Side-chain swaps in a minibinder against a Methanolobus cupin domain-containing protein

The target was a cupin domain-containing protein from Methanolobus.

Target sequence: MKALKNDLPKTMESKELITREAEWGDMHVGYETYKQDSEWEPLHKGLPDDLCQCPHWGYLLKGRMKVKYKDHEETVNAGEAYYMEPGHVPFMEAGTELVEFSPMKEYKETMEVINRNFDLIQAKK

Starting binder sequence: QNSEISKAILAKFAMRRLVQKLKEKGIKASDTDEIYEATRKLVKKNPQFIDDDQDEEEAIESSMRIIIRQLQ

Folding the sequences together gives this model.
Amino acid sequence: MKALKNDLPKTMESKELITREAEWGDMHVGYETYKQDSEWEPLHKGLPDDLCQCPHWGYLLKGRMKVKYKDHEETVNAGEAYYMEPGHVPFMEAGTELVEFSPMKEYKETMEVINRNFDLIQAKK
Amino acid sequence: QNSEISKAILAKFAMRRLVQKLKEKGIKASDTDEIYEATRKLVKKNPQFIDDDQDEEEAIESSMRIIIRQLQ
């Protein structure tokens, strides 16, 4: 099973970000194009140590991603494959493009928490 | 304040949440009037869905196609 970027269906498109996603076996596949600097940190509240525990495997096609862990940080540059270990928060610089694979079970668990945090932020109650 | 989510990330989760809510309500890809109205509200609240070379109606139609595909 294989896909070009454009074979993956868009799940969101805005001025700042295009996401394309698929489920391949028990893995979530994400292809993301960041047009603006993108901060994730505020959505991780309530996860262990407020950090994402879902591991990611990926490849950075363009740009630069900064990954914060509890005790250290790592920078991933264009042309590098990466393993994003549990306990992380990413920051993507504008111009970053990547493909990323995550176990579907852990991915869904993390997204459930993030969705609740998003709802709380929008409700303002 | 310095607690703001990036607009890129905010838009991503606004779209994900909208699709989830439509599914929970049993809205089908063929319910185009309901999907249009939900998409119109999404775009009005999140202007970043309007690309620099689009007007509002073009952005609504583009986002609506993305939503419809996810409801199929």

All structures and effects on binding described here were computed, and none was measured in a laboratory.

1. The first design applied F49W + I66T to the starting binder, the initial parent sequence. Loop residue F49 had rested on target M12, E13 and S14, and I66 in helix 3 on target K10, T11 and M12. Predicted binding was far weaker, and the swaps were dropped. The complex could not be modelled reliably. Extra bulk at 49 or polarity at 66 may have disrupted packing around target M12.

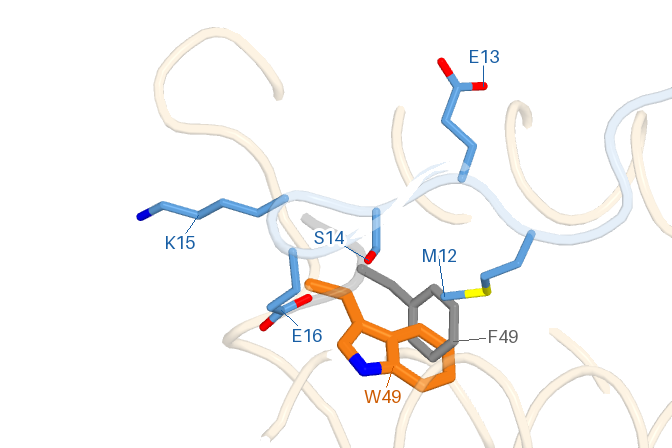
F49W beside target residues M12 to E16, with the old side chain gray, the new one orange and the target blue. Each close-up shows one of several predicted models, with close polar atoms joined by dashes; the text goes by what most predictions agree on, which may be fewer bonds.

2. E4W + R69H changed a loop glutamate that grazed target P42 and a helix 3 arginine lying against target P9. The design ranked level with the parent sequence and was not kept. H69 preserved the proline contact, while W4 found no lasting partner, which may explain why its bulk added nothing. Binder S6 lost its packing against target S38.

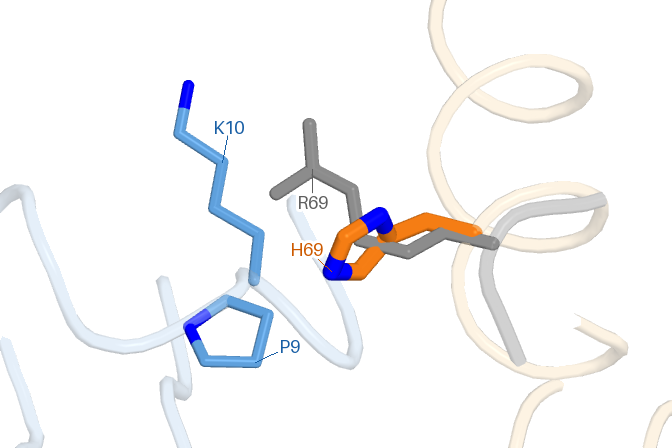
R69H with target P9 and K10.

3. In L10E + R69N, the helix 1 leucine had contacted target F118, and the arginine target P9. Predicted binding was essentially unchanged, so the parent sequence stayed. E10 still met F118, adding a hydrogen bond to target Q122 and a salt bridge to target K125, while N69 made no stable contact. Gains and losses may have cancelled, or both may have been minor.

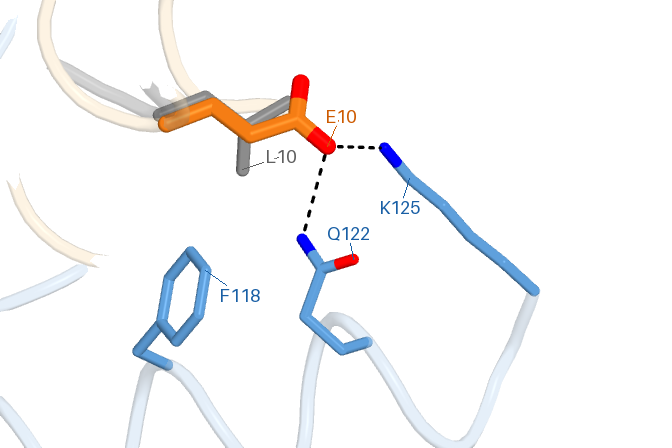
L10E with target F118, Q122 and K125.

4. K7L replaced a helix 1 lysine in marginal contact with target E16. The design performed comparably in silico and was set aside. L7 packed against E16, perhaps trading charge attraction for nonpolar contact of similar value.

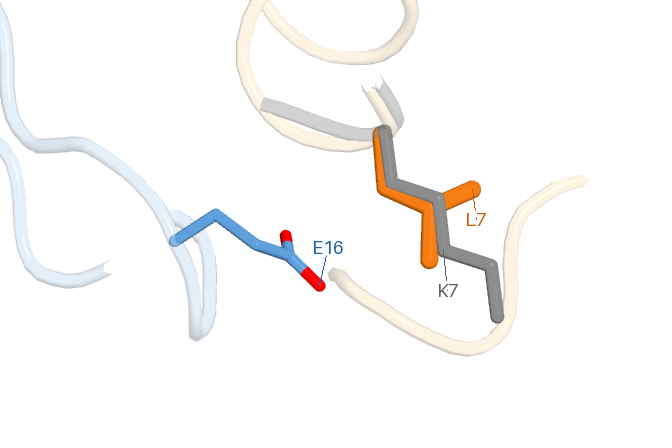
K7L beside target E16.

5. N46F altered a loop asparagine with no persistent target contact. Predicted binding was stronger, and this design became the parent sequence. F46 only brushed target F118 and Q122, but neighbouring binder K45 gained a hydrogen bond to Q122. The ring may have helped indirectly, by settling the loop beside this target helix.

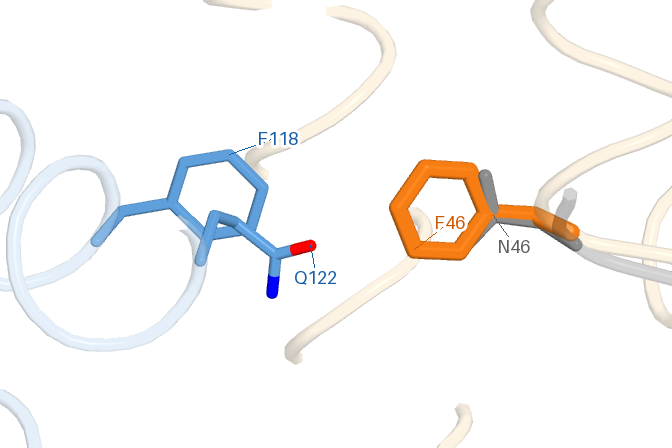
N46F with target F118 and Q122.

6. R69S + Q70L changed helix 3, where R69 lightly touched target P9 and Q70 lay against target T11, hydrogen bonding to its backbone. The pair underperformed in silico and was discarded. S69 had no regular partner, L70 kept only the packing, and binder K45 lost its bond to target Q122. Since other swaps at 69 had been tolerated, the missing glutamine hydrogen bond was the likelier cause, although it was not isolated.

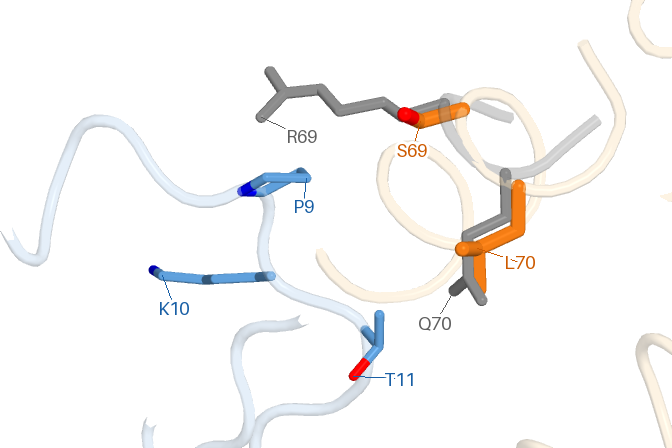
R69S + Q70L with target P9, K10 and T11.

7. K44R exchanged a helix 2 lysine that made no sustained contact with the target. The ranking hardly moved, and the swap was not retained. R44 also stayed off the interface, as might be expected of a conservative change there.

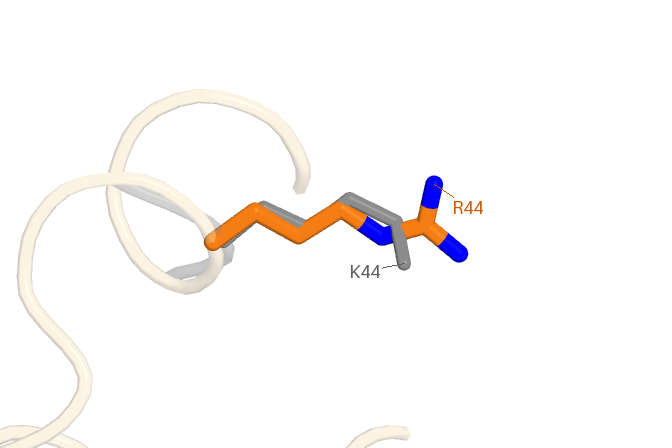
K44R, with no target residue near enough to be drawn.

8. S3D replaced a loop serine resting on target E39. Predicted binding remained similar, leaving the parent sequence in place. D3 merely skimmed target P42, suggesting that the serine contact had contributed little.

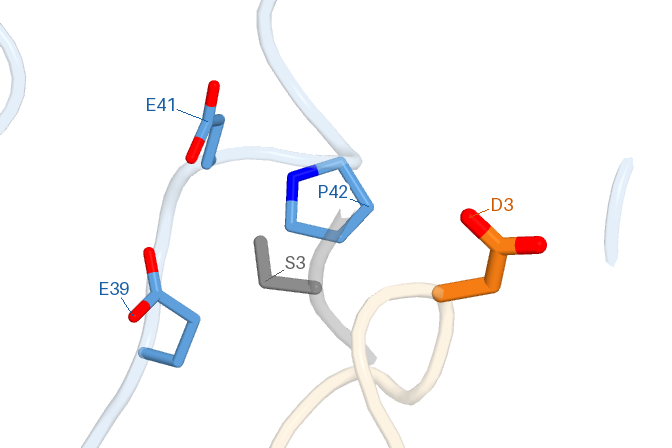
S3D with target E39, E41 and P42.

9. Q48G + I50Y altered the loop where Q48 contacted target E16 and shared a backbone-to-backbone hydrogen bond with target K15, which I50 grazed. The design ranked about the same and was not adopted. G48 kept that bond, which needs no side chain, and Y50 remained peripheral. Binder D55 replaced D52 in a salt bridge to K15, one of several shifts that may have balanced out. Binder K45 again lost its bond to target Q122.

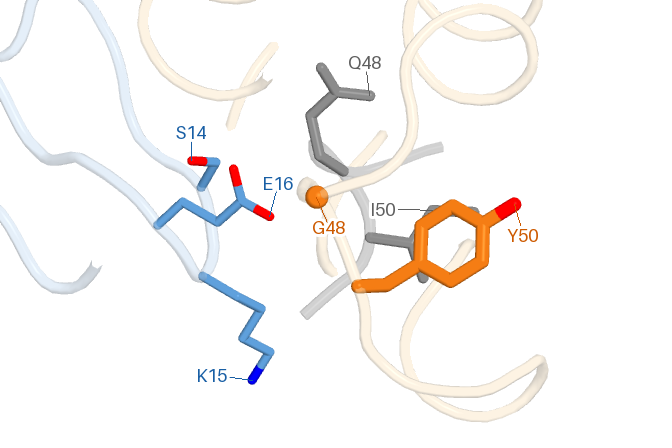
Q48G + I50Y with target S14, K15 and E16.

10. K12R changed a helix 1 lysine that lay across target L17, T19 and W40 and formed a salt bridge with target E32. The swap was predicted to be neutral and was left out. R12 maintained those contacts and also reached target M12, so either long, positive side chain seemed to suit the site.

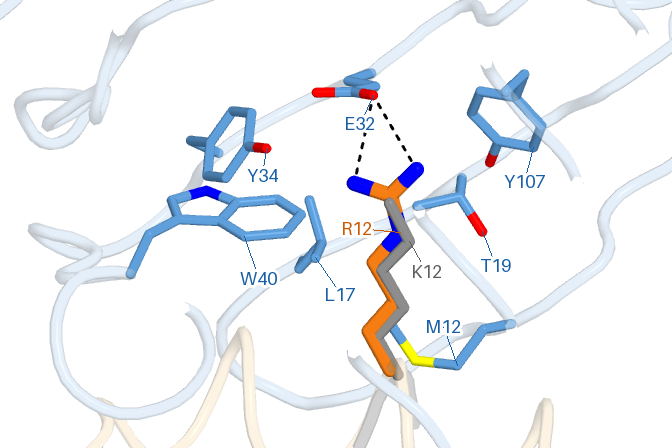
K12R with target residues including M12, L17, T19, E32 and W40.

11. E4N replaced the loop glutamate at the fringe of target E39 and P42. Computed binding changed little, and the parent sequence stood. N4 brushed only E39. Binder S6 lost its hydrogen bond to the E39 backbone, which therefore appeared dispensable.

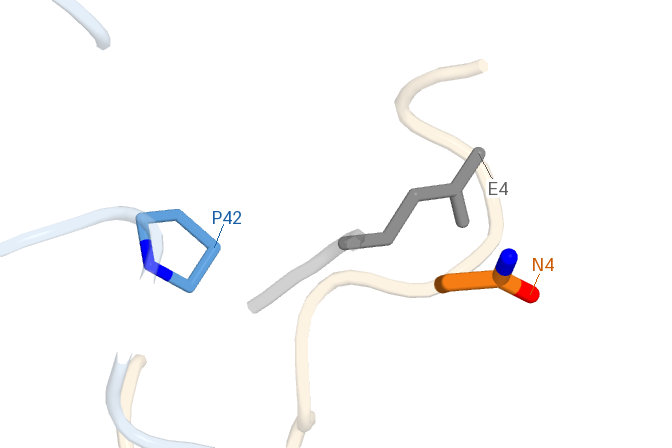
E4N near target P42.

12. E4A + S6F changed that same glutamate and loop residue S6, which sat against target S38 and bonded to the target E39 backbone. This design ranked worse and was rejected. A4 grazed target E16, F6 lay on target P42, and binder I5 and A8 lost contact with target L43 and L17, respectively. A ring replacing the small serine may have displaced the segment, though neither swap was tested alone.

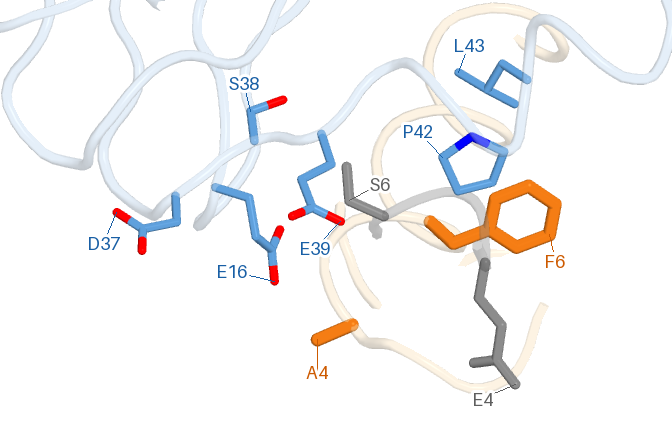
E4A + S6F with target residues including E16, S38, E39, P42 and L43.

13. In A8H + I50N, the helix 1 alanine had packed against target E16 and L17, and the loop isoleucine had skimmed target K15. The design roughly matched the parent sequence in silico and went no further. H8 kept the alanine's contacts and hydrogen bonded to target S38, while N50 stayed marginal. Loss of the salt bridge between binder K12 and target E32 may have offset any gain.

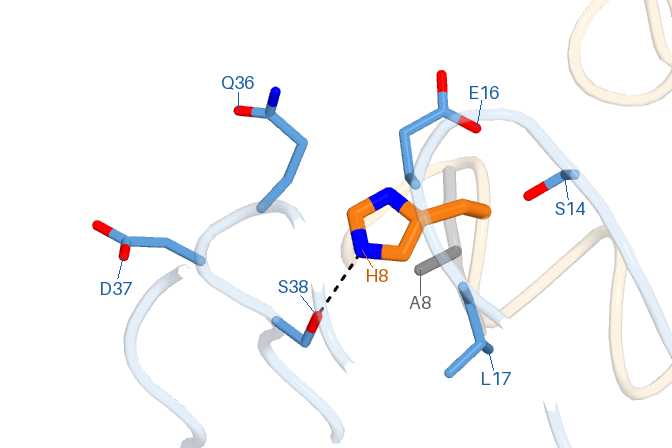
A8H with target residues including E16, L17 and S38.

14. K45T + Q48W replaced the helix 2 lysine bonded to target Q122 and the loop glutamine engaging target K15 and E16. Predicted binding was much weaker, and both swaps were abandoned. T45 lost the hydrogen bond, whereas W48 preserved the glutamine's contacts. These contacts did not explain so large a drop, because design 9 had lost the same bond without penalty.

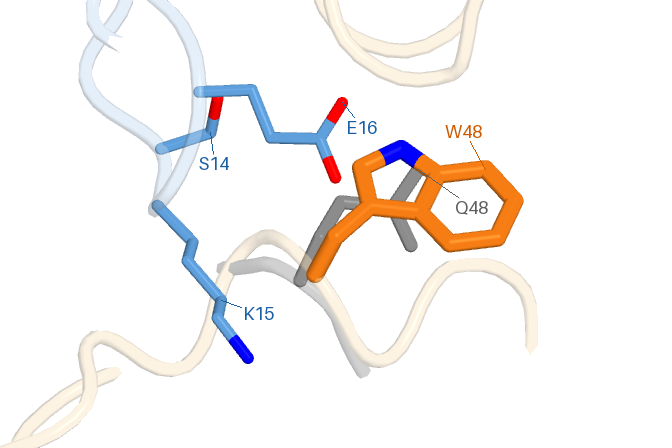
Q48W with target S14, K15 and E16.

15. R16Q + D51L changed a helix 1 arginine, salt bridged to target E21 and hydrogen bonded to target Y107, and a loop aspartate grazing target K15 and K35. The design outperformed the parent sequence in silico and replaced it. Q16 hydrogen bonded to target N115, and L51 packed against target E13 and S14. Binder K12 switched its salt bridge from target E32 to E21, while binder I9 reached target L43 and binder Q48 reached S14. Added packing, with E21 still paired, plausibly produced the gain, but neither swap could be credited separately.

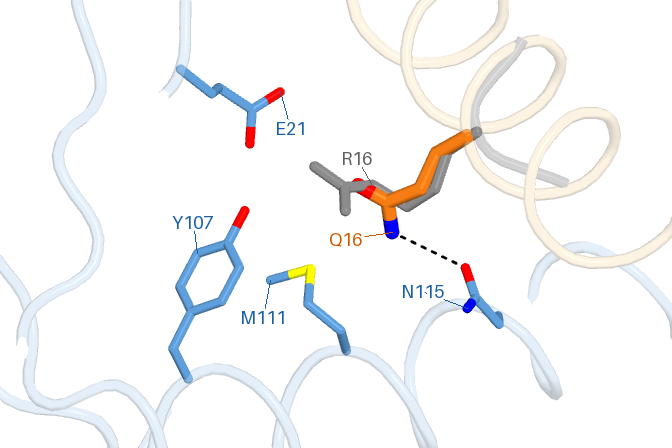
R16Q with target E21, Y107, M111 and N115.

16. L10E, now on its own, replaced the helix 1 leucine lying on target F118. No appreciable change in binding was predicted, and leucine was retained. E10 kept that contact and paired with target K125, while binder R17 lost its packing against F118. The new salt bridge, probably exposed to water, apparently brought no net benefit.

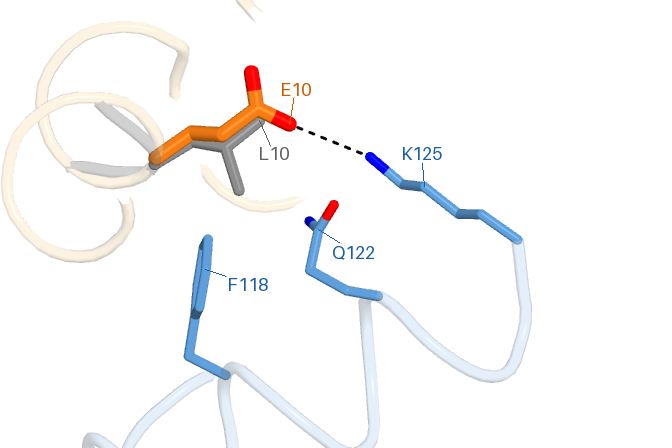
L10E beside target F118, Q122 and K125.

17. K7M + K12E changed helix 1, where K7 contacted target E16, and K12 rested on target T19 and paired with target E21. The swaps were predicted to weaken binding greatly and were dropped. M7 scarcely reached E16. E12 lay against target M12, L17 and T19 without a salt bridge, and binder I9 and Q20 lost contacts with target L43 and N115, respectively. Because K7L and K12R had been tolerated, the likeliest cause was a negative charge placed near target E21 and E32.

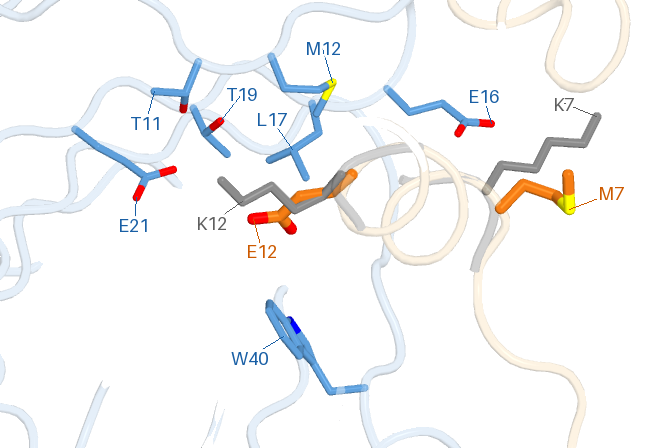
K7M + K12E with target residues including M12, E16, L17, T19 and E21.

18. I50H replaced the loop isoleucine in glancing contact with target K15. The design ranked worse, and the parent sequence was kept. H50 remained peripheral, but binder Q48 lost its packing against target S14, and binder D52 its salt bridge to K15. The loop may have shifted. Tyrosine and asparagine had been tolerated here alongside other swaps, so the penalty may have been specific to histidine or to the loop containing L51.

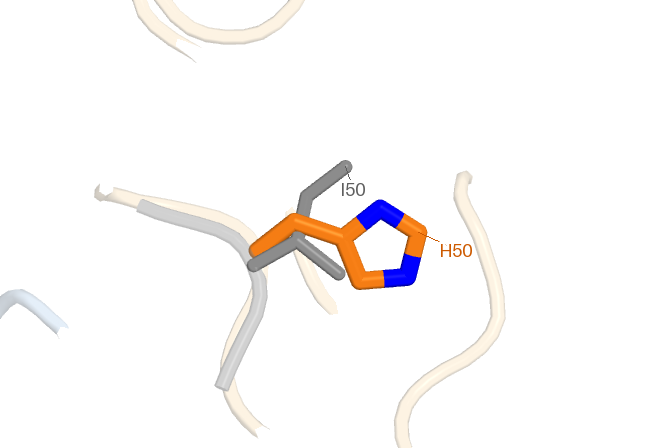
I50H, with no target residue near enough to be drawn.

The best design overall carried R16Q + N46F + D51L. It ranked far better than the starting binder, and its interface was predicted with confidence.

Final binder sequence: QNSEISKAILAKFAMQRLVQKLKEKGIKASDTDEIYEATRKLVKKFPQFILDDQDEEEAIESSMRIIIRQLQ

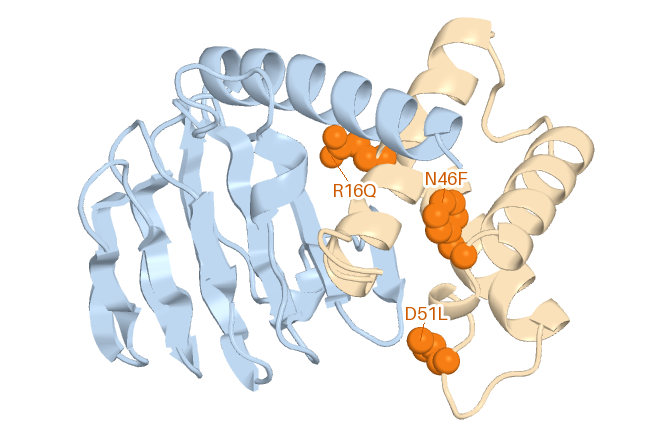
The final complex, with the target pale blue, the binder pale orange and the side chains changed by R16Q + N46F + D51L as orange spheres.

The predictions favored a binder whose helix 1 presented nonpolar side chains to the target's hydrophobic patch. Binder F13 met target W40, L43, M111, I114 and F118, supported by binder I5, I9 and A14, while binder R17 paired with target D119. None of these positions was varied, so their importance was inferred from contacts. Binder position 12 suited a long, positive side chain near target E21 and E32.

Elsewhere, the favored binder had phenylalanine at 46, and a neutral hydrogen-bonding side chain at 16 together with leucine at 51. It kept hydrophobic M15, F49 and I66 around target M12, and bonded to the target backbone through Q70 and the main chain at 48. Binder positions 3, 4, 7, 10, 44 and 69 accepted some swaps without benefit.

The predictions disfavored histidine at 50 and, on the evidence of paired swaps only, designs with an acid at 12, a bulky ring at 6, leucine at 70, F49W + I66T or K45T + Q48W.